A tryptophan on a helix of the target, a polymerase nucleotidyl transferase domain-containing protein from Thermoprotei, is the most distinctive residue of the site bound by this 94-residue minibinder design. All structures and binding outcomes described here are computed, and none rests on an affinity measurement.

Target sequence: MERTYRSRLLLLREWRSVAYRIARMIKNLYPEAEVYLIGGVAENRITVNSDIDVAIVFKKELVKNERIDILTRVWELMDNTIPLYYPIEIHILSTNEFMKVKSKKIKLV

Starting binder sequence: MLKIFRKLWNSRAKLVEREFEEEMEELGVDEEEAEERLEELKEDIEEKKEEIGKVVAEMPDDDDESSIRPLRKIVWDVLLEILEEGVEKVEELQ

Computed backbone of the complex, before any changes:
């Protein structure tokens, strides 16, 4: 508990570089997608319980199986690429869904 | 659901094992003790995988995004707890 809590805070200090690195790797996998930072971290609201919300935006609609395949493939990429417990939450969105996101949107790639 | 669970678990477990090895190295644990502690951790991981696998096998077979996100969080939380308990035991022995 205490160790995880401290480790999470330390990881959040470096969130920008990690987010850009993951976004570039995602773009390599899906060149047609755009990758954005959204949510509370994009609005500079960072706490010990914060997730780093990353939106992968596709111009086409995706069916359920495609969303699951993309999501799991990105999760495996993250497990091989970034430190344990990095609190990144992946969102697979169409352009229409992305337009409904209310938070600030920072383009990563 | 069970196939996705196993995939997520196996991927995350390898990361936890690697992190545990790194933690023991930073604590100065000798190689022989580190191998023993790692094997104990792997046994804990496998035991918990079987335990949770039984629960997952009882879940609905609908593999959708709303079902697999909570599953991933369970995998994450359980493996984190195993890692933290493993490191704490090693620290107490140093």

In the starting model, the target's Trp75 is surrounded by Leu8 of binder helix 1 and by Ile68, Arg69 and Arg72 of binder helix 3. A target loop presents Leu84 and Tyr85 to the same two helices, while the target's Arg3, Lys64, Asp79 and Glu89 form salt bridges with the binder. All mutations are in the binder, and each mutant is compared with the parent sequence, the best design up to that point.

Asp64Pro alters the loop just before helix 3, where the aspartate lies against target Lys64. The mutant is predicted to bind much more weakly and has no reliable pose. Proline removes a negative charge beside the lysine and restricts the backbone, either of which could explain the loss.

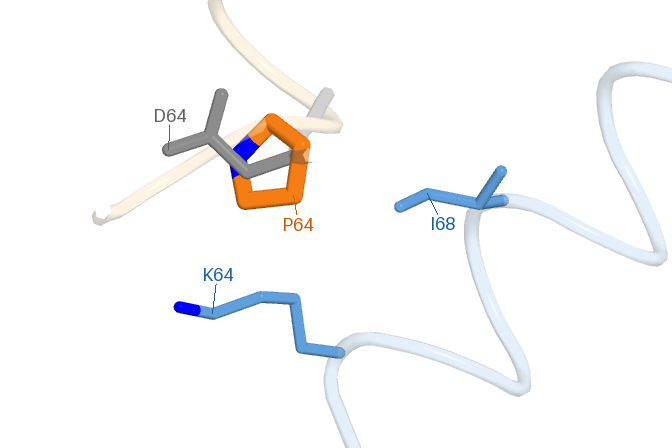
Asp64Pro near target Lys64 and Ile68, with the old side chain in gray, the new one in orange and target residues in blue. In every panel, a dashed line is a polar contact in that particular model; the discussion ignores those that don't recur across predictions.

Asp64His replaces the same aspartate, together with Glu91Ala in helix 3, where the glutamate only grazes target Arg3. Computed binding goes down sharply, and the binder cannot be placed with confidence. Both mutations remove an acid near a basic target residue, but their effects cannot be separated.

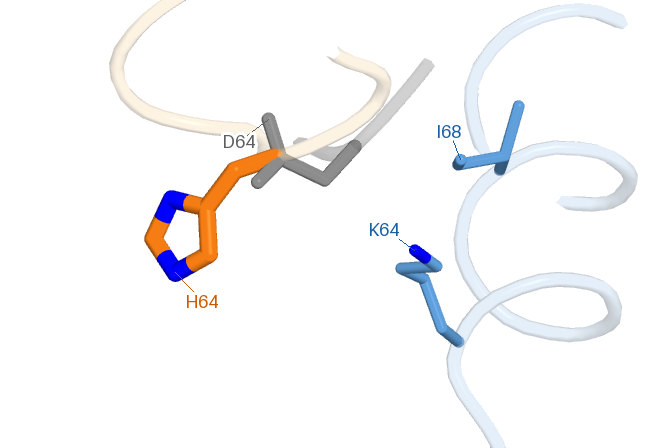
Asp64His, overlaid on the parent pose, near target Lys64 and Ile68.

Leu79Pro and Val87Pro both fall in helix 3, where Leu79 has no stable target contact and Val87 brushes target Arg3. This mutant ranks far lower. No dependable pose emerges, probably because proline lacks a backbone NH and disrupts a helix that supplies much of the interface.

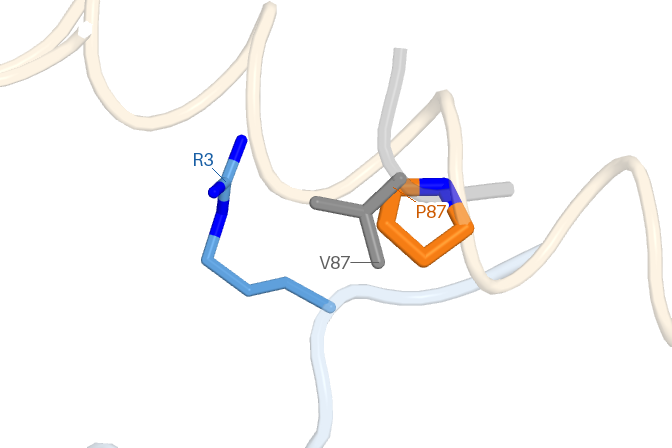
Val87Pro near target Arg3.

Glu19Phe changes a helix 1 residue resting on target Leu84, and Asp64Glu lengthens the acid beside target Lys64. The pair is expected to reduce affinity greatly. The binding mode becomes uncertain, and either the bulky ring or the longer acid could be responsible.

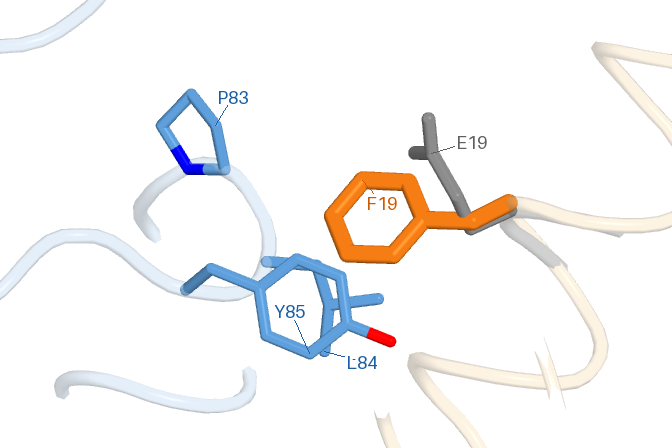
Glu19Phe, overlaid on the parent pose, near target Pro83, Leu84 and Tyr85.

Glu19Val changes the same contact with target Leu84 on its own. It is predicted to be very harmful and leaves no well-defined complex. A hydrophobic neighbor evidently does not guarantee that valine will suit: it is shorter than glutamate, has no hydrogen-bonding group and is less favorable in a helix.

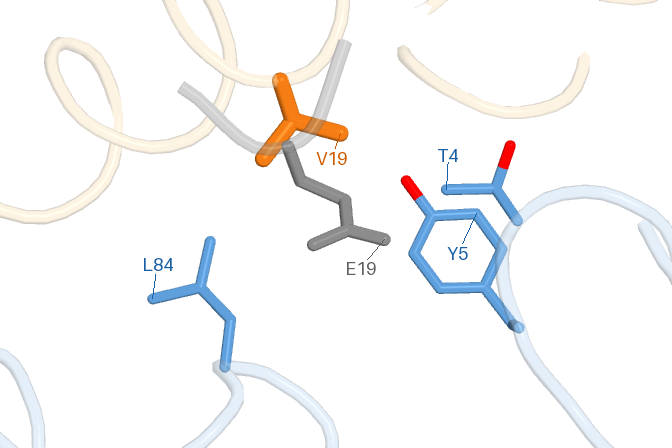
Glu19Val near target Thr4, Tyr5 and Leu84.

Val87Glu puts an acid where the valine makes marginal contact with target Arg3. Computed binding goes down. Although the charges are complementary, the model gives no trustworthy pose, and the contacts do not explain the result.

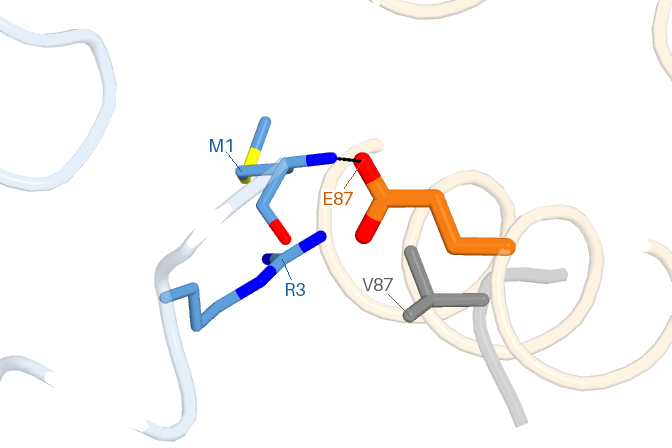
Val87Glu near target Met1 and Arg3.

Arg72Met replaces a helix 3 arginine that lies against target Trp75. Much weaker binding is predicted, with no settled pose. Methionine keeps a long, flexible chain, so the loss suggests a role for the guanidinium group, which can interact with aromatic rings and nearby acids.

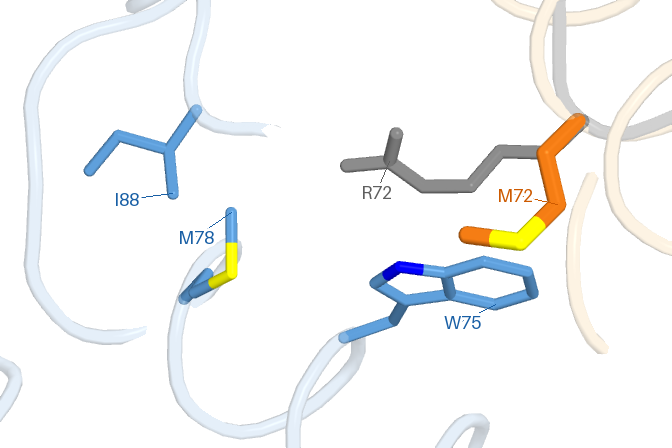
Arg72Met, overlaid on the parent pose, near target Trp75, Met78 and Ile88.

Leu15Phe enlarges a helix 1 residue in contact with target Leu84. The mutant ranks far below the parent sequence and does not dock convincingly. The rigid ring may be too large for the space leucine fills against the target loop.

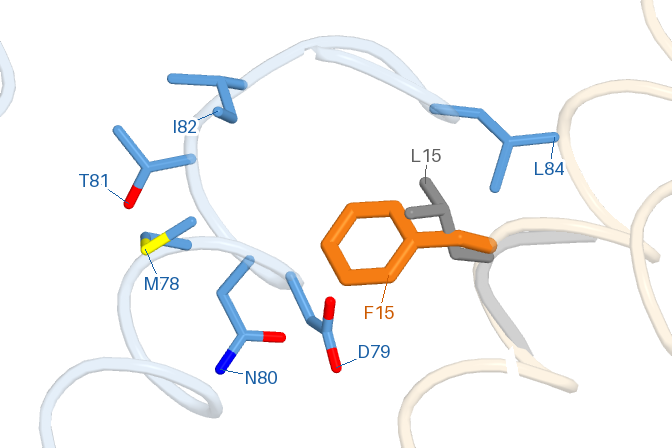
Leu15Phe, overlaid on the parent pose, near target Met78, Asp79, Ile82 and Leu84.

Val55Glu lies in helix 2, where the valine has no persistent contact with the target. The mutation is expected to enhance affinity and enters the parent sequence. The glutamate also stays clear of the target, so the contacts offer no explanation; an indirect effect on the binder's helix is possible.

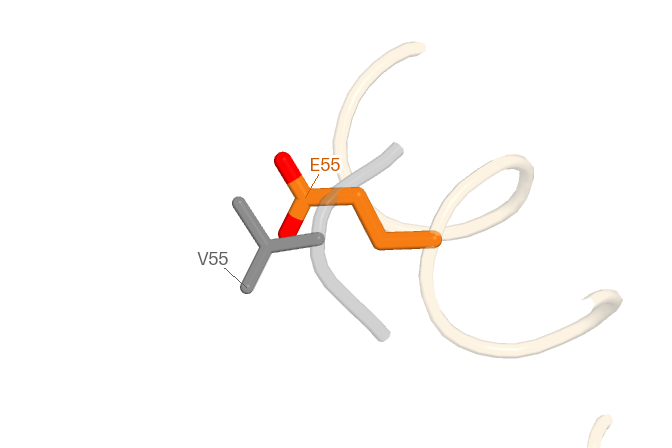
Val55Glu, with no target residue close enough to be drawn.

Leu80Gln makes a helix 3 residue polar where it meets target Tyr85. The mutant is predicted to bind more weakly, and its placement is uncertain. An amide is probably a poorer partner for the aromatic ring than leucine.

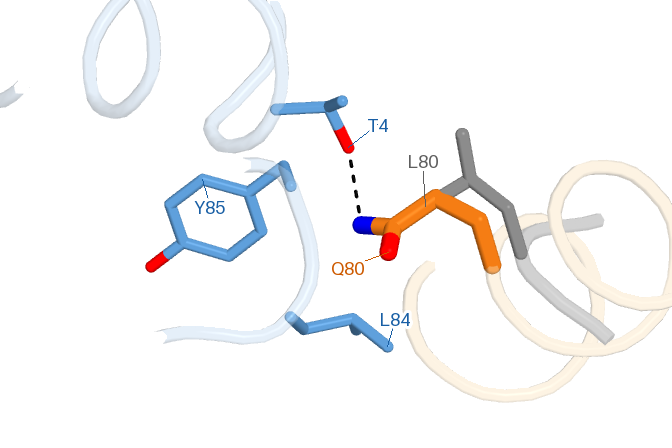
Leu80Gln near target Thr4, Leu84 and Tyr85.

Lys7Arg exchanges a helix 1 lysine that only skims target Thr72 and Glu76. It is predicted to be harmless but brings no gain, and it is not retained. The arginine rests on target Thr72 and forms a salt bridge with target Glu76, contacts that may be too exposed to add much.

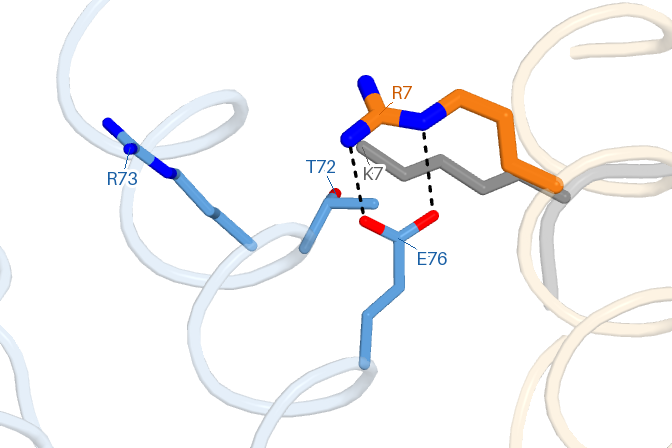
Lys7Arg near target Thr72, Arg73 and Glu76.

Ser11Gln and Glu23Lys alter two helix 1 residues, the first hydrogen-bonded to target Asp79 and the second salt-bridged to target Arg3. The combination ranks lower. Gln11 lies against target Glu76 instead, and Lys23 has no lasting contact, although binder Trp76 gains packing on target Tyr85. Either lost polar interaction could account for the decline.

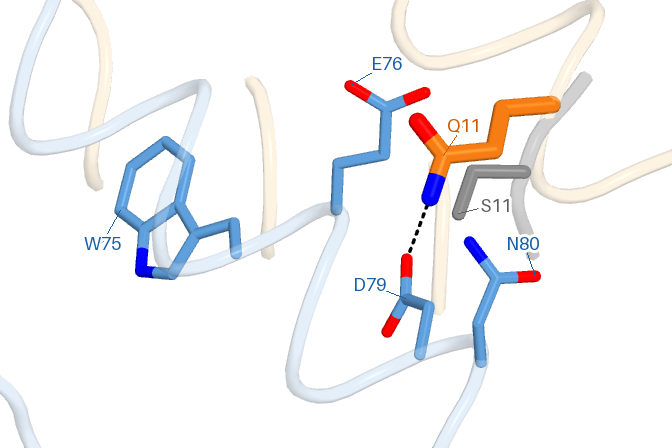
Ser11Gln near target Trp75, Glu76, Asp79 and Asn80.

Leu83Phe enlarges a helix 3 residue that scarcely reaches target Leu84 and Tyr85. The mutant is predicted to bind much more tightly and becomes the parent sequence. Phe83 packs against target Tyr5 and Leu84. In addition, binder Arg12 gains packing and a backbone hydrogen bond with target Asp79, and binder Glu19 hydrogen-bonds to the backbone of target Leu84. The ring appears to fill space that leucine left open, seating helix 1 more closely as well.

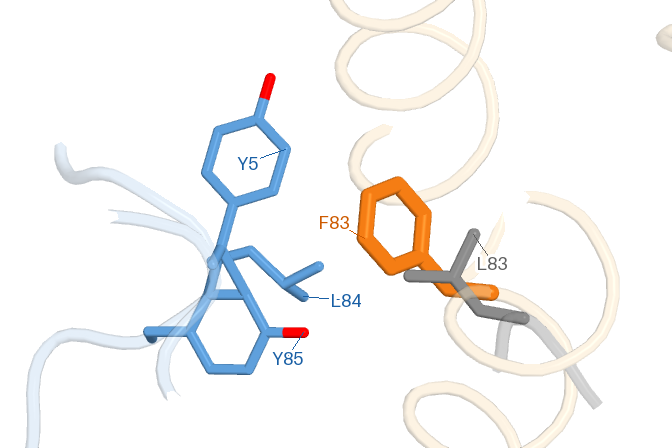
Leu83Phe near target Tyr5, Leu84 and Tyr85.

Asp64Tyr replaces the acid beside target Lys64, and Leu80Pro replaces a leucine that now touches both target Leu84 and Tyr85. Computed binding falls steeply, leaving no credible pose. A proline within helix 3 is a plausible cause, but the tyrosine may also contribute.

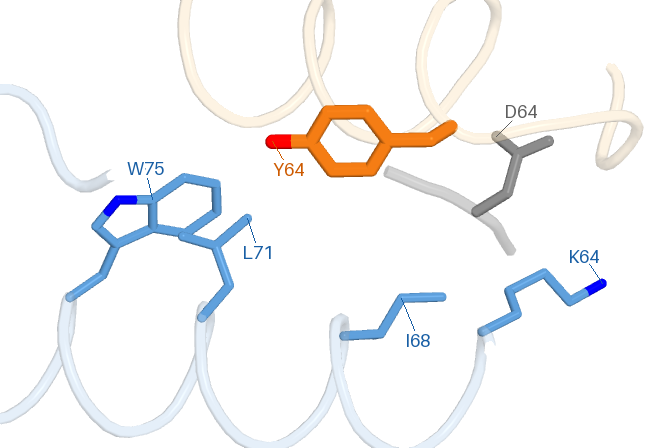
Asp64Tyr, overlaid on the parent pose, near target Lys64, Ile68, Leu71 and Trp75.

Glu23Met changes a residue now resting on target Tyr5, while Arg72Phe changes the arginine that contacts target Trp75 and now pairs with target Glu89. Together they are expected to reduce affinity severely, and the complex is poorly defined. Phenylalanine cannot keep the salt bridge, which fits the Arg72Met result, although its share of the loss is unknown.

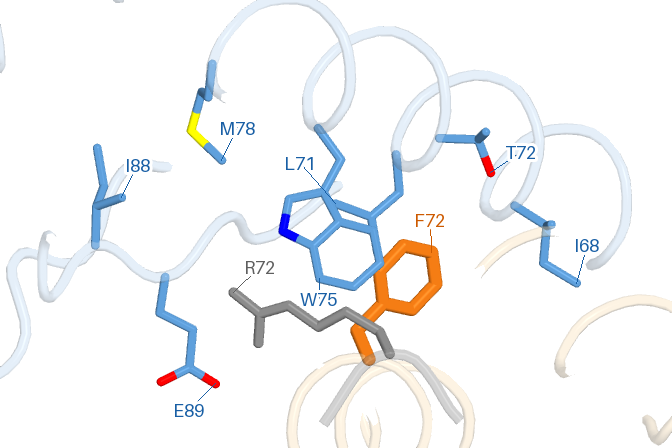
Arg72Phe near target Leu71, Trp75, Met78 and Glu89.

Leu80Gln recurs in the parent sequence containing Phe83, where Leu80 contacts target Leu84 and Tyr85. Here it is predicted to be strongly harmful. Gln80 keeps the contact with target Tyr85 but not with target Leu84, and the interactions that binder Arg12 and Glu19 gained with Phe83 disappear. This suggests that Leu80 and Phe83 act as one hydrophobic patch that also helps position helix 1.

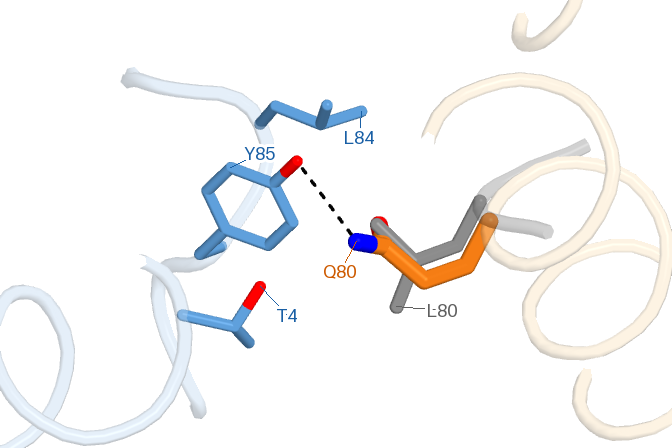
Leu80Gln near target Thr4, Leu84 and Tyr85.

Asp64Tyr is next paired with Arg72Phe, replacing the acid at target Lys64 and the arginine at target Trp75 and Glu89. The mutant ranks far lower and has no reliable binding mode. Neither aromatic substitution is isolated, but each removes a charge complementary to its target neighbor.

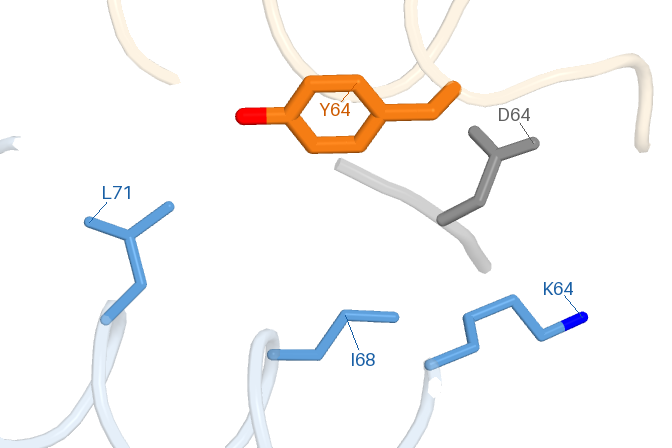
Asp64Tyr, overlaid on the parent pose, near target Lys64, Ile68 and Leu71.

Glu19Asp shortens the side chain that both rests on target Leu84 and hydrogen-bonds to its backbone. A large drop in binding is predicted, with no confident placement. Since the charge is unchanged, reach is the likely issue, perhaps with the lower helix propensity of aspartate; valine shares both shortcomings.

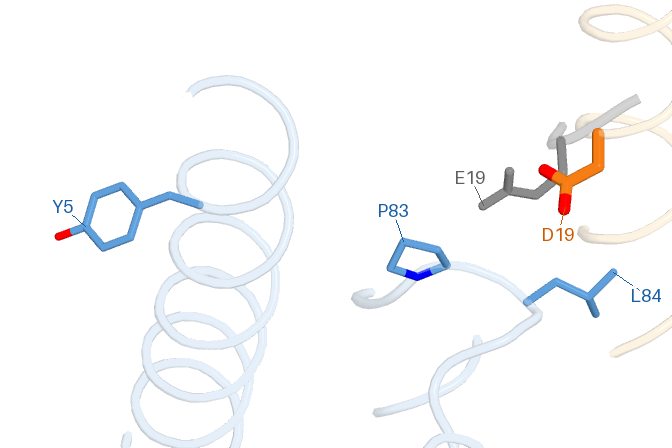
Glu19Asp near target Tyr5, Pro83 and Leu84.

Lys7Arg returns together with the loop mutation Asp63Pro. The lysine lightly touches target Thr72 and Glu76, and the aspartate lightly touches target Lys64 and Ile68. Computed binding goes up, and both mutations are kept. Arg7 packs and forms a salt bridge with target Glu76, and Pro63 packs against target Ile68. Binder Glu65 gains a salt bridge to target Arg67, while Phe83 loses contact with target Tyr5. Because Lys7Arg alone was neutral, the proline may supply the gain through nonpolar contact and a stiffer loop, but that comparison involved an earlier parent sequence and Asp63Pro is never tested alone.

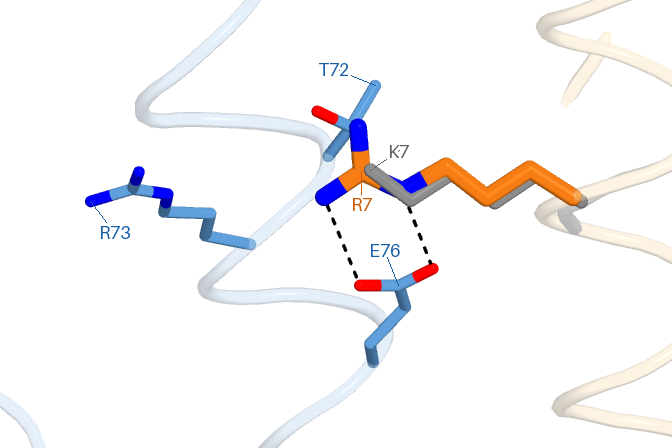
Lys7Arg near target Thr72, Arg73 and Glu76.

The best design carries Lys7Arg, Val55Glu, Asp63Pro and Leu83Phe. It ranks far higher than the starting design, and its interface is predicted with confidence.

Final binder sequence: MLKIFRRLWNSRAKLVEREFEEEMEELGVDEEEAEERLEELKEDIEEKKEEIGKEVAEMPDDPDESSIRPLRKIVWDVLLEIFEEGVEKVEELQ

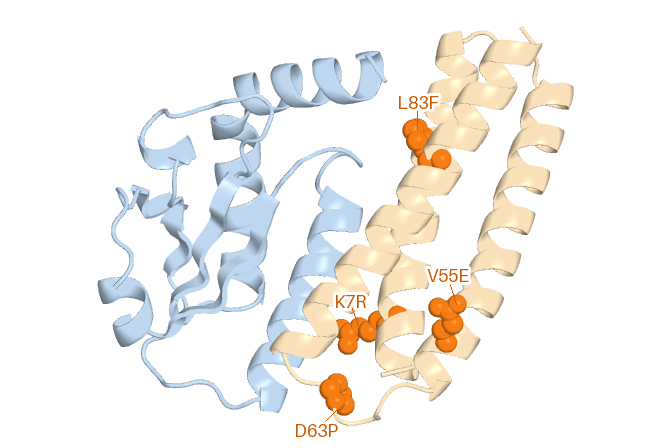
The final complex, with the target in pale blue, the binder in pale orange and the side chains that differ from the start as orange spheres.

For this target, the predictions favor close packing on two hydrophobic features. Target Trp75 is enclosed by binder Leu8, Ile68, Arg69, Arg72 and Trp76, with both arginines also pairing with target Glu89; of these only Arg72 is varied, and no replacement is tolerated. Target Leu84 and Tyr85 are best matched by leucine at binder positions 15 and 80, an aromatic ring at 83, and a full-length glutamate at 19 that reaches the loop backbone.

At the margins, the favored binder keeps Ser11 and Arg12 facing target Asp79, Glu23 facing target Arg3, and Asp64 beside target Lys64, though the evidence for Ser11 and Glu23 comes only from paired mutations. Pro63 and Arg7 are favored in combination, and Glu55 helps without touching the target. The predictions argue against proline within helix 3 or at position 64, a shorter side chain at 19, a ring at 15, a polar amide at 80, an acid at 87, and loss of the positive charge at 72.